# A nanobody against a Paracoccus HTH domain

Our nanobody covers a mostly helical surface of an HTH domain-containing protein from Paracoccus. Exposed methionine, alanine and leucine side chains lie there among polar and charged ones, with a short loop at one edge.

Here is the target: MPYEPNGPGWKRGATSADAAAKIAPRAETLRQMALDALRAAGEPMTADEIAARLRMDRLSIRPRISELKSAGRVVDSGQRGKTQAGKNAVRWRIAGAGGANHG

And here is the starting nanobody: EVQLVESGGGLVQPGGSLRLSCAASGVTLSSYHAGWFRQAPGKGREFVATHFRSASGSRTNYADSVKGRFTISRDNAGNSVYLQMNSLRAEDTAVYYCLFWSSSSGNPRSVNFYWGQGTQVTVSS

Every effect on binding that we discuss is a computed judgment of a predicted structure, and nothing has been measured. Numbering runs sequentially along each chain, without an antibody scheme. All substitutions are in the nanobody, and each trial is compared with the parent sequence, the best design so far. The parent changes only when a trial improves on it.

## 1. F52G/W101Y

We begin with two aromatic residues. F52 in CDR2 rests against target T29 and Q32, while W101 in CDR3 lies against target M33 and D36 and hydrogen-bonds to the aspartate. Predicted binding is sharply reduced, and the model cannot place the nanobody reliably. Lost aromatic surface is a plausible cause, though we cannot divide the blame between the positions.

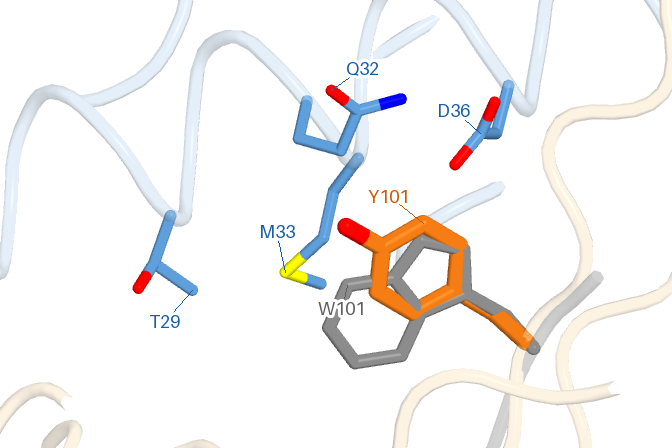
W101Y overlaid on the parent's pose near target T29, Q32, M33 and D36, with the old side chain gray, the new one orange and target residues blue. The close-ups each come from a single predicted structure, whose polar contacts are dashed; some don't hold up in repeat predictions, and the text doesn't count them.

## 2. W101K

Now W101 changes alone, trading the ring that touches target M33 and D36 for a flexible, positive chain. The calculation strongly disfavors this and finds no dependable pose. Lysine could in principle pair with D36, but charge apparently cannot replace an indole that offers both a broad face and a hydrogen-bond donor.

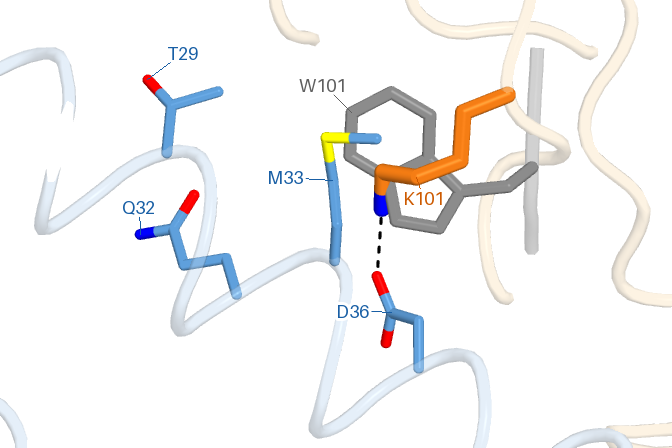
W101K beside target T29, Q32, M33 and D36.

## 3. S103T

S103 in CDR3 has no consistent contact with the target, and threonine adds a methyl group. The modelled interface improves, so S103T enters the parent sequence.

T103 just grazes target D36, and framework W115 gains a hydrogen bond to the backbone of target L54. Meanwhile, nanobody T50 and N61 lose hydrogen bonds to target T29 and the P25 backbone, respectively. The benefit may come from a small resettling of the interface.

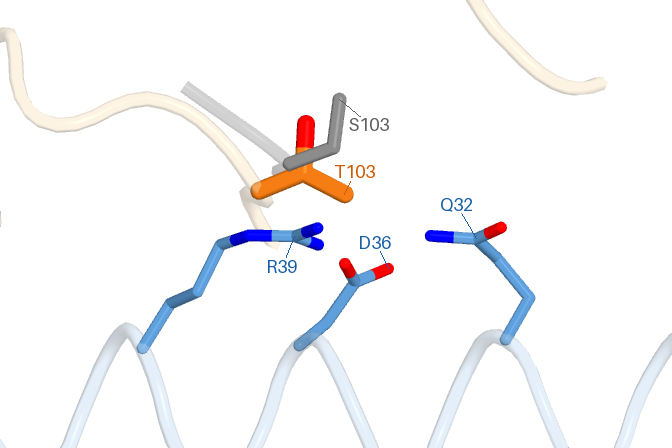
S103T near target Q32, D36 and R39.

## 4. H33R/F113M

The nanobody's H33, in CDR1, only brushes target D36. F113 in CDR3 is much more engaged, meeting target M33, D36, A37 and L54. Together the substitutions are predicted to weaken binding greatly, and no clear pose emerges. Methionine may fill that largely nonpolar patch less well than a rigid ring, but the arginine could also be responsible.

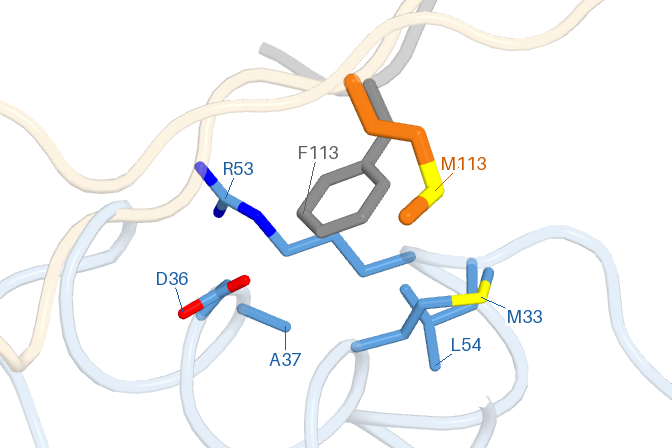
F113M overlaid on the parent's pose, with target M33, D36, A37, R53 and L54.

## 5. A55E

Here we add a negative charge at A55, a CDR2 residue with no lasting target contact. Predicted binding is reduced. The glutamate finds no partner either. Framework F47 loses touch with target P25, while the T50 and N61 hydrogen bonds lost in trial 3 return. These contacts do not readily explain the decline.

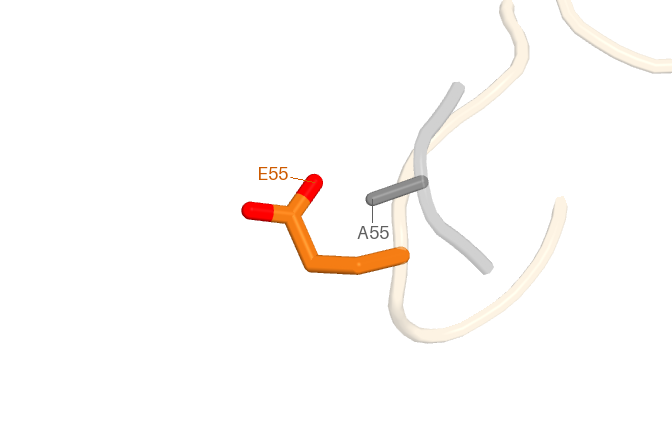
A55E, with no target residue close enough to draw.

## 6. F52M/N112S

F52 sits against target T29 and Q32, and N112 in CDR3 makes glancing contact with target R53. With both replaced, the modelled interface deteriorates. M52 reaches the same partners as the ring, while S112 has no steady partner. A flexible chain may fit less snugly than phenylalanine, although the serine's contribution remains unknown.

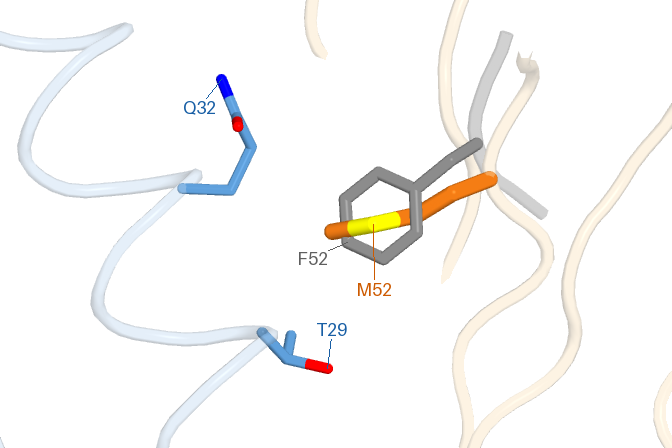
F52M against target T29 and Q32.

## 7. F52E/R59K

This pair puts a charge where F52 meets target T29 and Q32, and it shortens R59, the CDR2 residue that forms a salt bridge with target E28. Predicted binding falls steeply, with no trustworthy pose to inspect. Burying a carboxylate is generally costly, and lysine lacks arginine's hydrogen-bonding geometry, so either could contribute.

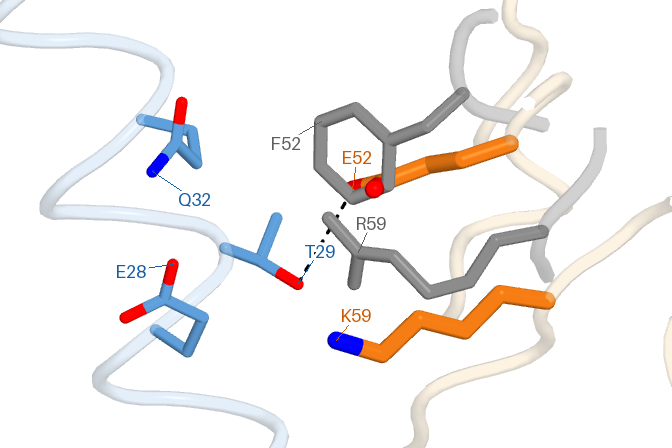
F52E and R59K with target E28, T29 and Q32.

## 8. F113G

What happens if we remove the side chain of F113, which covers target M33, D36, A37 and L54? The substitution is heavily disfavored by the calculation, and the docking becomes uncertain. Glycine presumably leaves the patch uncovered and may also loosen the base of CDR3.

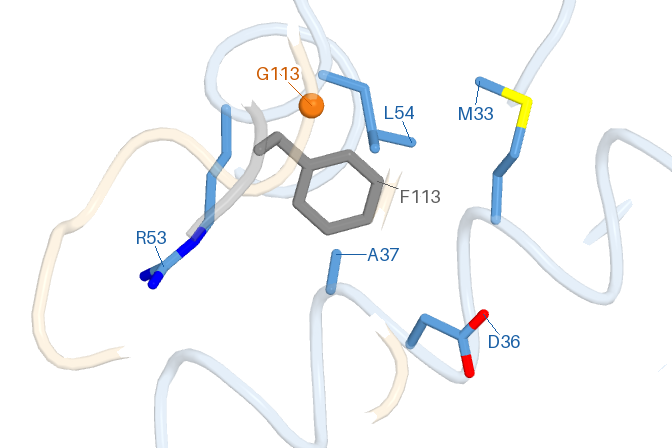
F113G beside target M33, D36, A37, R53 and L54.

## 9. F113V

At the same position, facing the same patch, we try a small branched hydrophobe. This is predicted to weaken binding, though less severely than glycine. V113 retains only target L54. Nanobody N112 picks up target A40, and a hydrogen bond to target T29 passes from N61 to T50. The series suggests that size matters here: valine has suitable chemistry but too little reach.

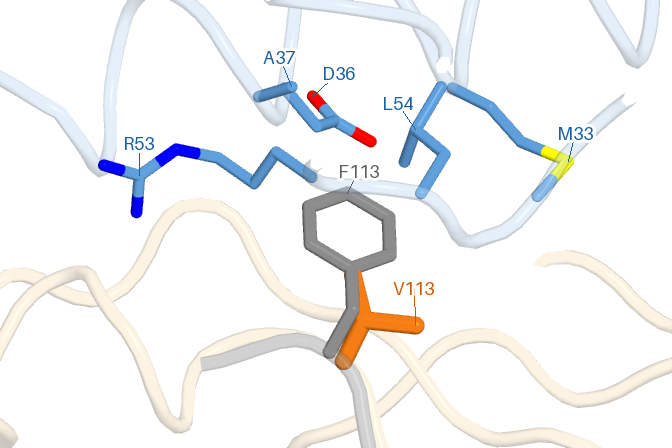
F113V beside target M33, D36, A37, R53 and L54.

## 10. S54T/S102G

S54 in CDR2 has no regular target contact, and S102 in CDR3 merely skims target D36. Predicted binding is improved, and both substitutions join the parent sequence.

Neither new residue holds the target, but the pose shifts. Nanobody R59 gains a salt bridge with target D18 and contact with A21, and N61 again bonds to the target's P25 backbone. In exchange, F47 leaves target P25, and L99 and F113 leave target M33. Glycine may let CDR3 settle differently, but we cannot credit either substitution separately.

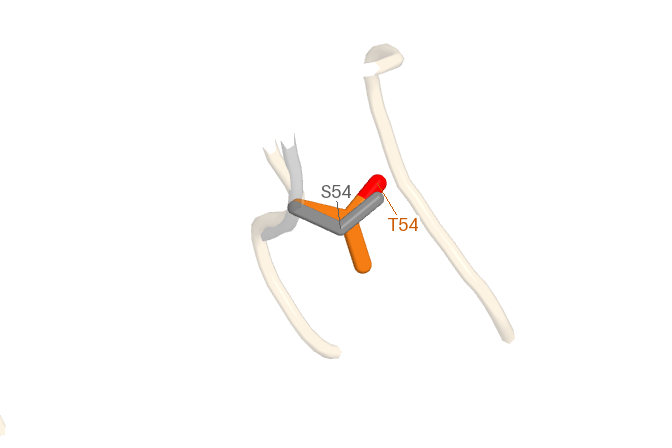
S54T, with the old binder overlaid on the new pose and no target residue close enough to draw.

## 11. R59P/P108I

R59 now bridges target D18 and E28 and leans on A21. P108 in CDR3 lightly touches target R39 and A100. The calculation disfavors replacing the pair.

Neither new residue keeps a stable contact, and the nanobody moves. Its L99 and F113 recover target M33, but F52 loses target T29, and N61 loses its bond to target E28. The missing salt bridges are a likely cost, though both proline changes could also reshape the backbone.

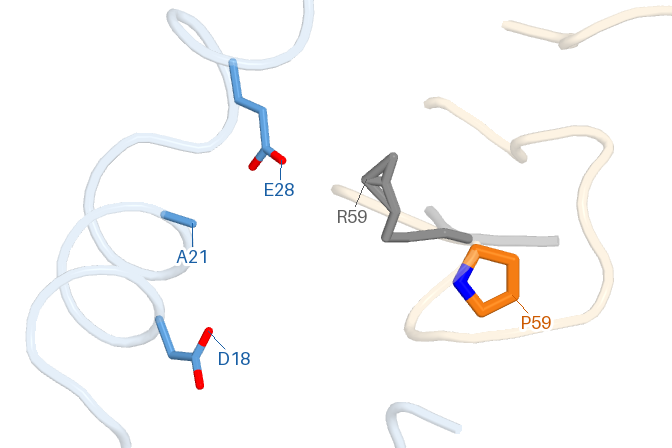
R59P with target D18, A21 and E28.

## 12. R59I

Next, R59 alone is replaced, putting a hydrophobe where arginine engages target D18, A21 and E28. The modelled interface deteriorates markedly. I59 touches D18 but cannot form a salt bridge. As the pose shifts, N61 loses its bond to target E28, and F113 loses target A40. This is our cleanest evidence that the acidic edge prefers a positive partner.

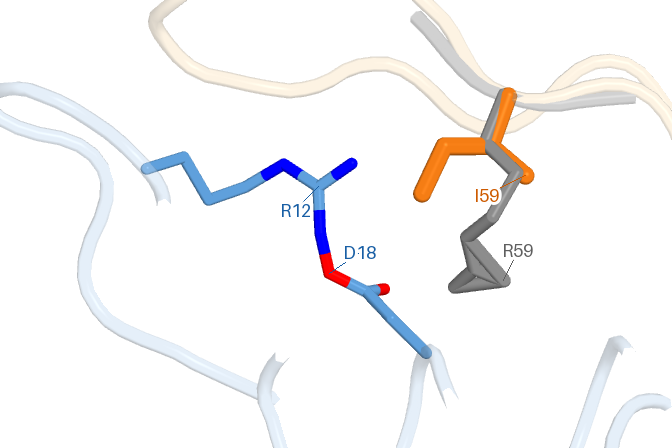
R59I near target R12 and D18, with the old binder overlaid on the new pose.

## 13. R59N/V111W

We exchange R59, with its salt bridges to target D18 and E28, for a short amide. We also enlarge V111, which lies in CDR3 against target D36, R39 and A40. Predicted binding is greatly reduced.

W111 keeps valine's partners, but N59 has none, and in the shifted pose N61 loses its bonds to target E28 and the P25 backbone. Losing arginine fits the previous trial, though tryptophan's bulk may add to the cost.

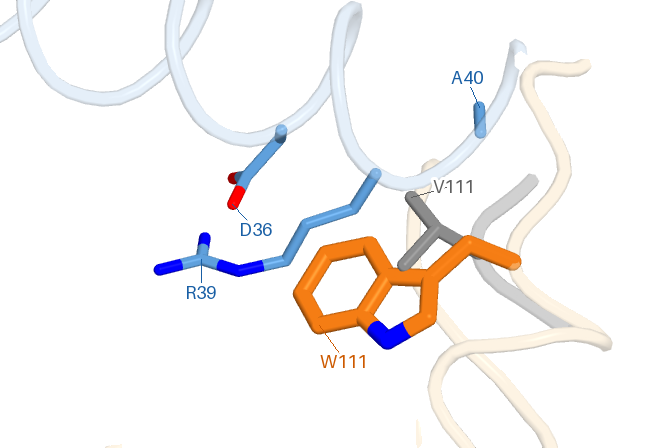
V111W against target D36, R39 and A40.

## 14. F52Y/W101Q

F52, beside target T29 and Q32, gains a hydroxyl, while W101, over target M33 and D36, becomes glutamine. The pair is predicted to weaken binding drastically, leaving the pose unresolved. Glutamine can donate a hydrogen bond but lacks the indole's surface. That would fit trial 2, and it leaves tyrosine's own effect open.

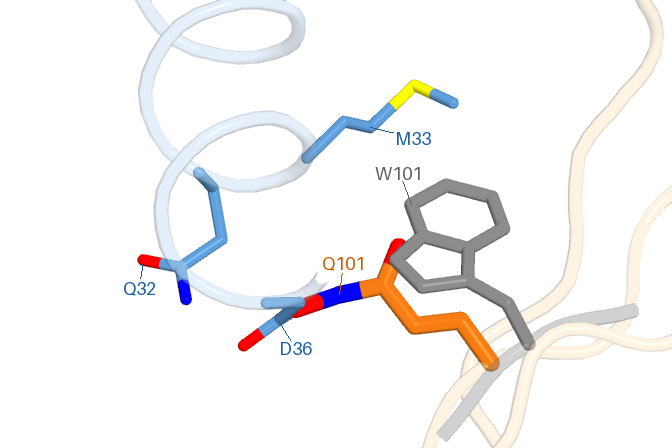
W101Q with target Q32, M33 and D36.

## 15. T50Q/F113V

T50 in CDR2 nestles against target T29, and F113 currently spans target D36, A37, A40 and L54. The calculation strongly disfavors the variant and cannot settle on a binding arrangement. Valine was already costly in an earlier parent, and the longer glutamine may add crowding near T29.

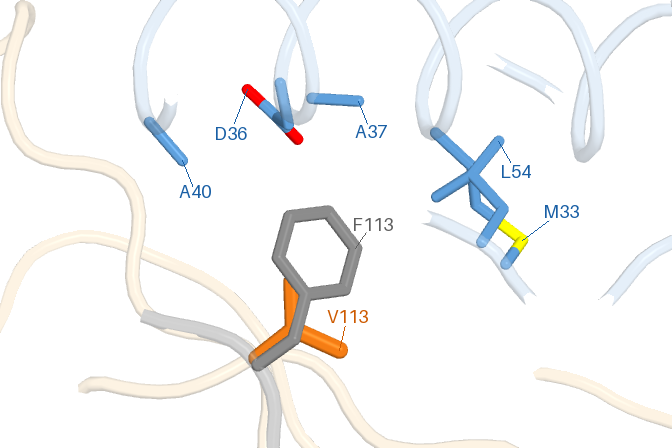
F113V overlaid on the parent's pose, with target M33, D36, A37, A40 and L54.

## 16. S56Y/W101Q

The nanobody's S56, in CDR2, makes no persistent target contact. It becomes tyrosine, while W101, the partner of target M33 and D36, again becomes glutamine. Predicted binding drops sharply, and no credible pose remains. Every variant lacking W101 has behaved this way, which points to the tryptophan as the likely cause.

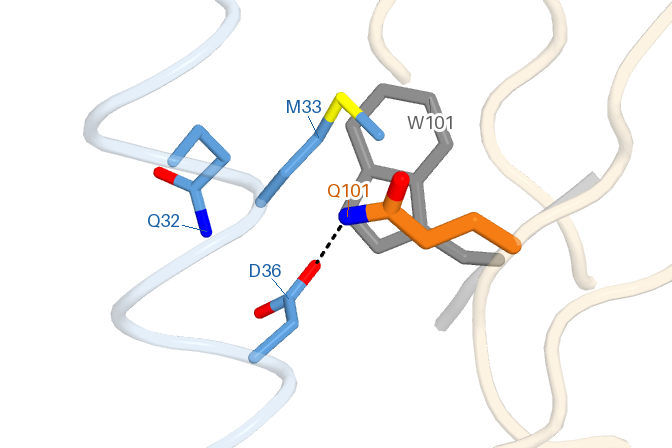
W101Q beside target Q32, M33 and D36.

## 17. T28D/T103S

Neither the nanobody's T28, in CDR1, nor T103 steadily contacts the target in this parent. One gains a charge, and the other returns to its original serine. The combination is predicted to strengthen binding and becomes the parent sequence.

Both new residues also lack steady contacts, and R59 loses its touch on target A21. The contacts do not explain the gain, but the threonine from trial 3 is evidently dispensable in this setting.

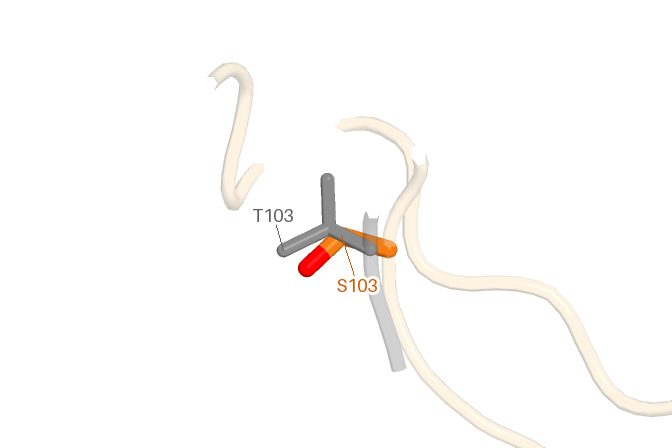
T103S, with no target residue close enough to draw.

## 18. T50V/A55E

T50, against target T29, swaps its hydroxyl for a methyl, and the nanobody's noncontacting A55 again becomes glutamate. Predicted binding is essentially unchanged, so we keep the parent. V50 still meets T29, and E55 remains unpaired. Shape may matter more than the hydroxyl at position 50. Glutamate's earlier cost may depend on context or be offset by valine.

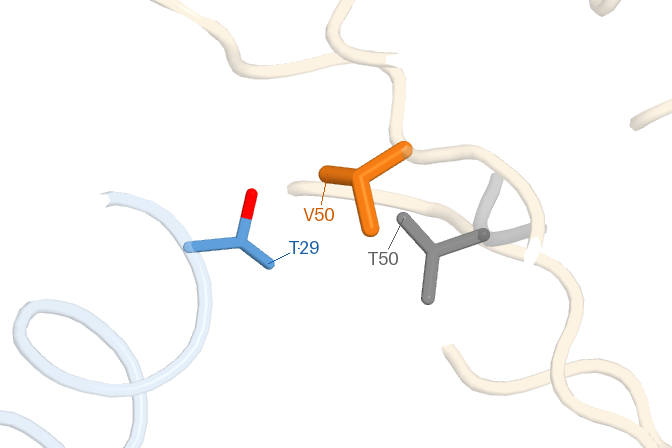
T50V against target T29.

## 19. G106S/N112D

G106 and N112 both sit in CDR3, and neither has a sustained target contact in this parent. The modelled interface deteriorates substantially. The replacements make no steady contacts either, so direct interactions offer no explanation. Serine might restrict the loop, or aspartate might be repelled by target D36.

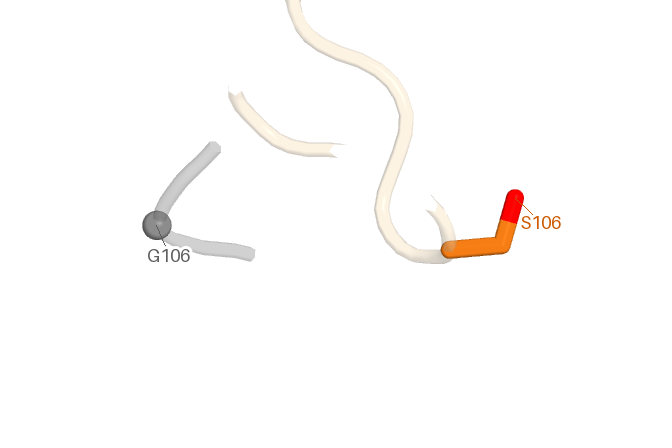
G106S, with the old binder overlaid on the new pose and no target residue close enough to draw.

## What this target asks of a binder

The best design overall comes from trial 17 and differs from the start by T28D/S54T/S102G. Its predicted binding is greatly improved over the starting nanobody, and its interface is modelled with confidence.

Here is its sequence: EVQLVESGGGLVQPGGSLRLSCAASGVDLSSYHAGWFRQAPGKGREFVATHFRTASGSRTNYADSVKGRFTISRDNAGNSVYLQMNSLRAEDTAVYYCLFWGSSSGNPRSVNFYWGQGTQVTVSS

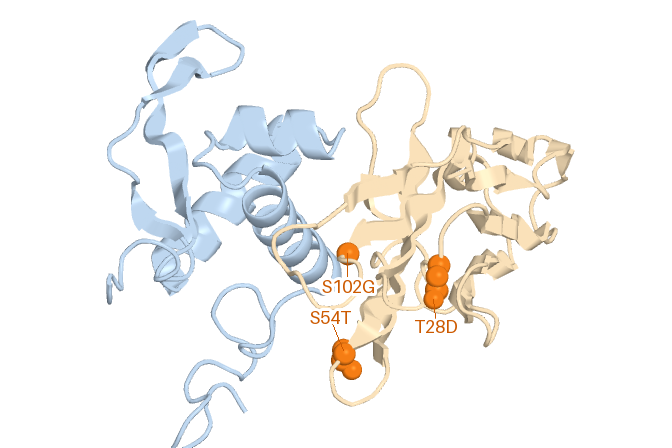
The final complex, with the target pale blue, the binder pale orange and side chains that differ from the start as orange spheres.

The predictions favor large aromatics along the target's helical face. Nanobody W101 covers target M33 and hydrogen-bonds to D36, while F113 spans target D36, A37, A40 and L54. At the acidic edge, they favor R59 paired with target E28. Single substitutions support all three choices. F52 against target T29 and Q32 also looks worth keeping, although it is never changed alone.

Around these anchors, position 50 seems to suit a small branched residue facing target T29, and V111 meets target D36, R39 and A40. The framework contributes too, though untested: N61 hydrogen-bonds to target E28, T29 and the P25 backbone, F47 lies against target R26 and T29, and F37 against target M33 and M56.

The calculations argue against shrinking the aromatics, making them polar or charged, or removing the arginine. The retained gains come from loop positions with little or no direct contact, but changes at such positions can also be costly. What the predictions favor is a binder that keeps its aromatic and charged anchors, with modest adjustments in the loops around them.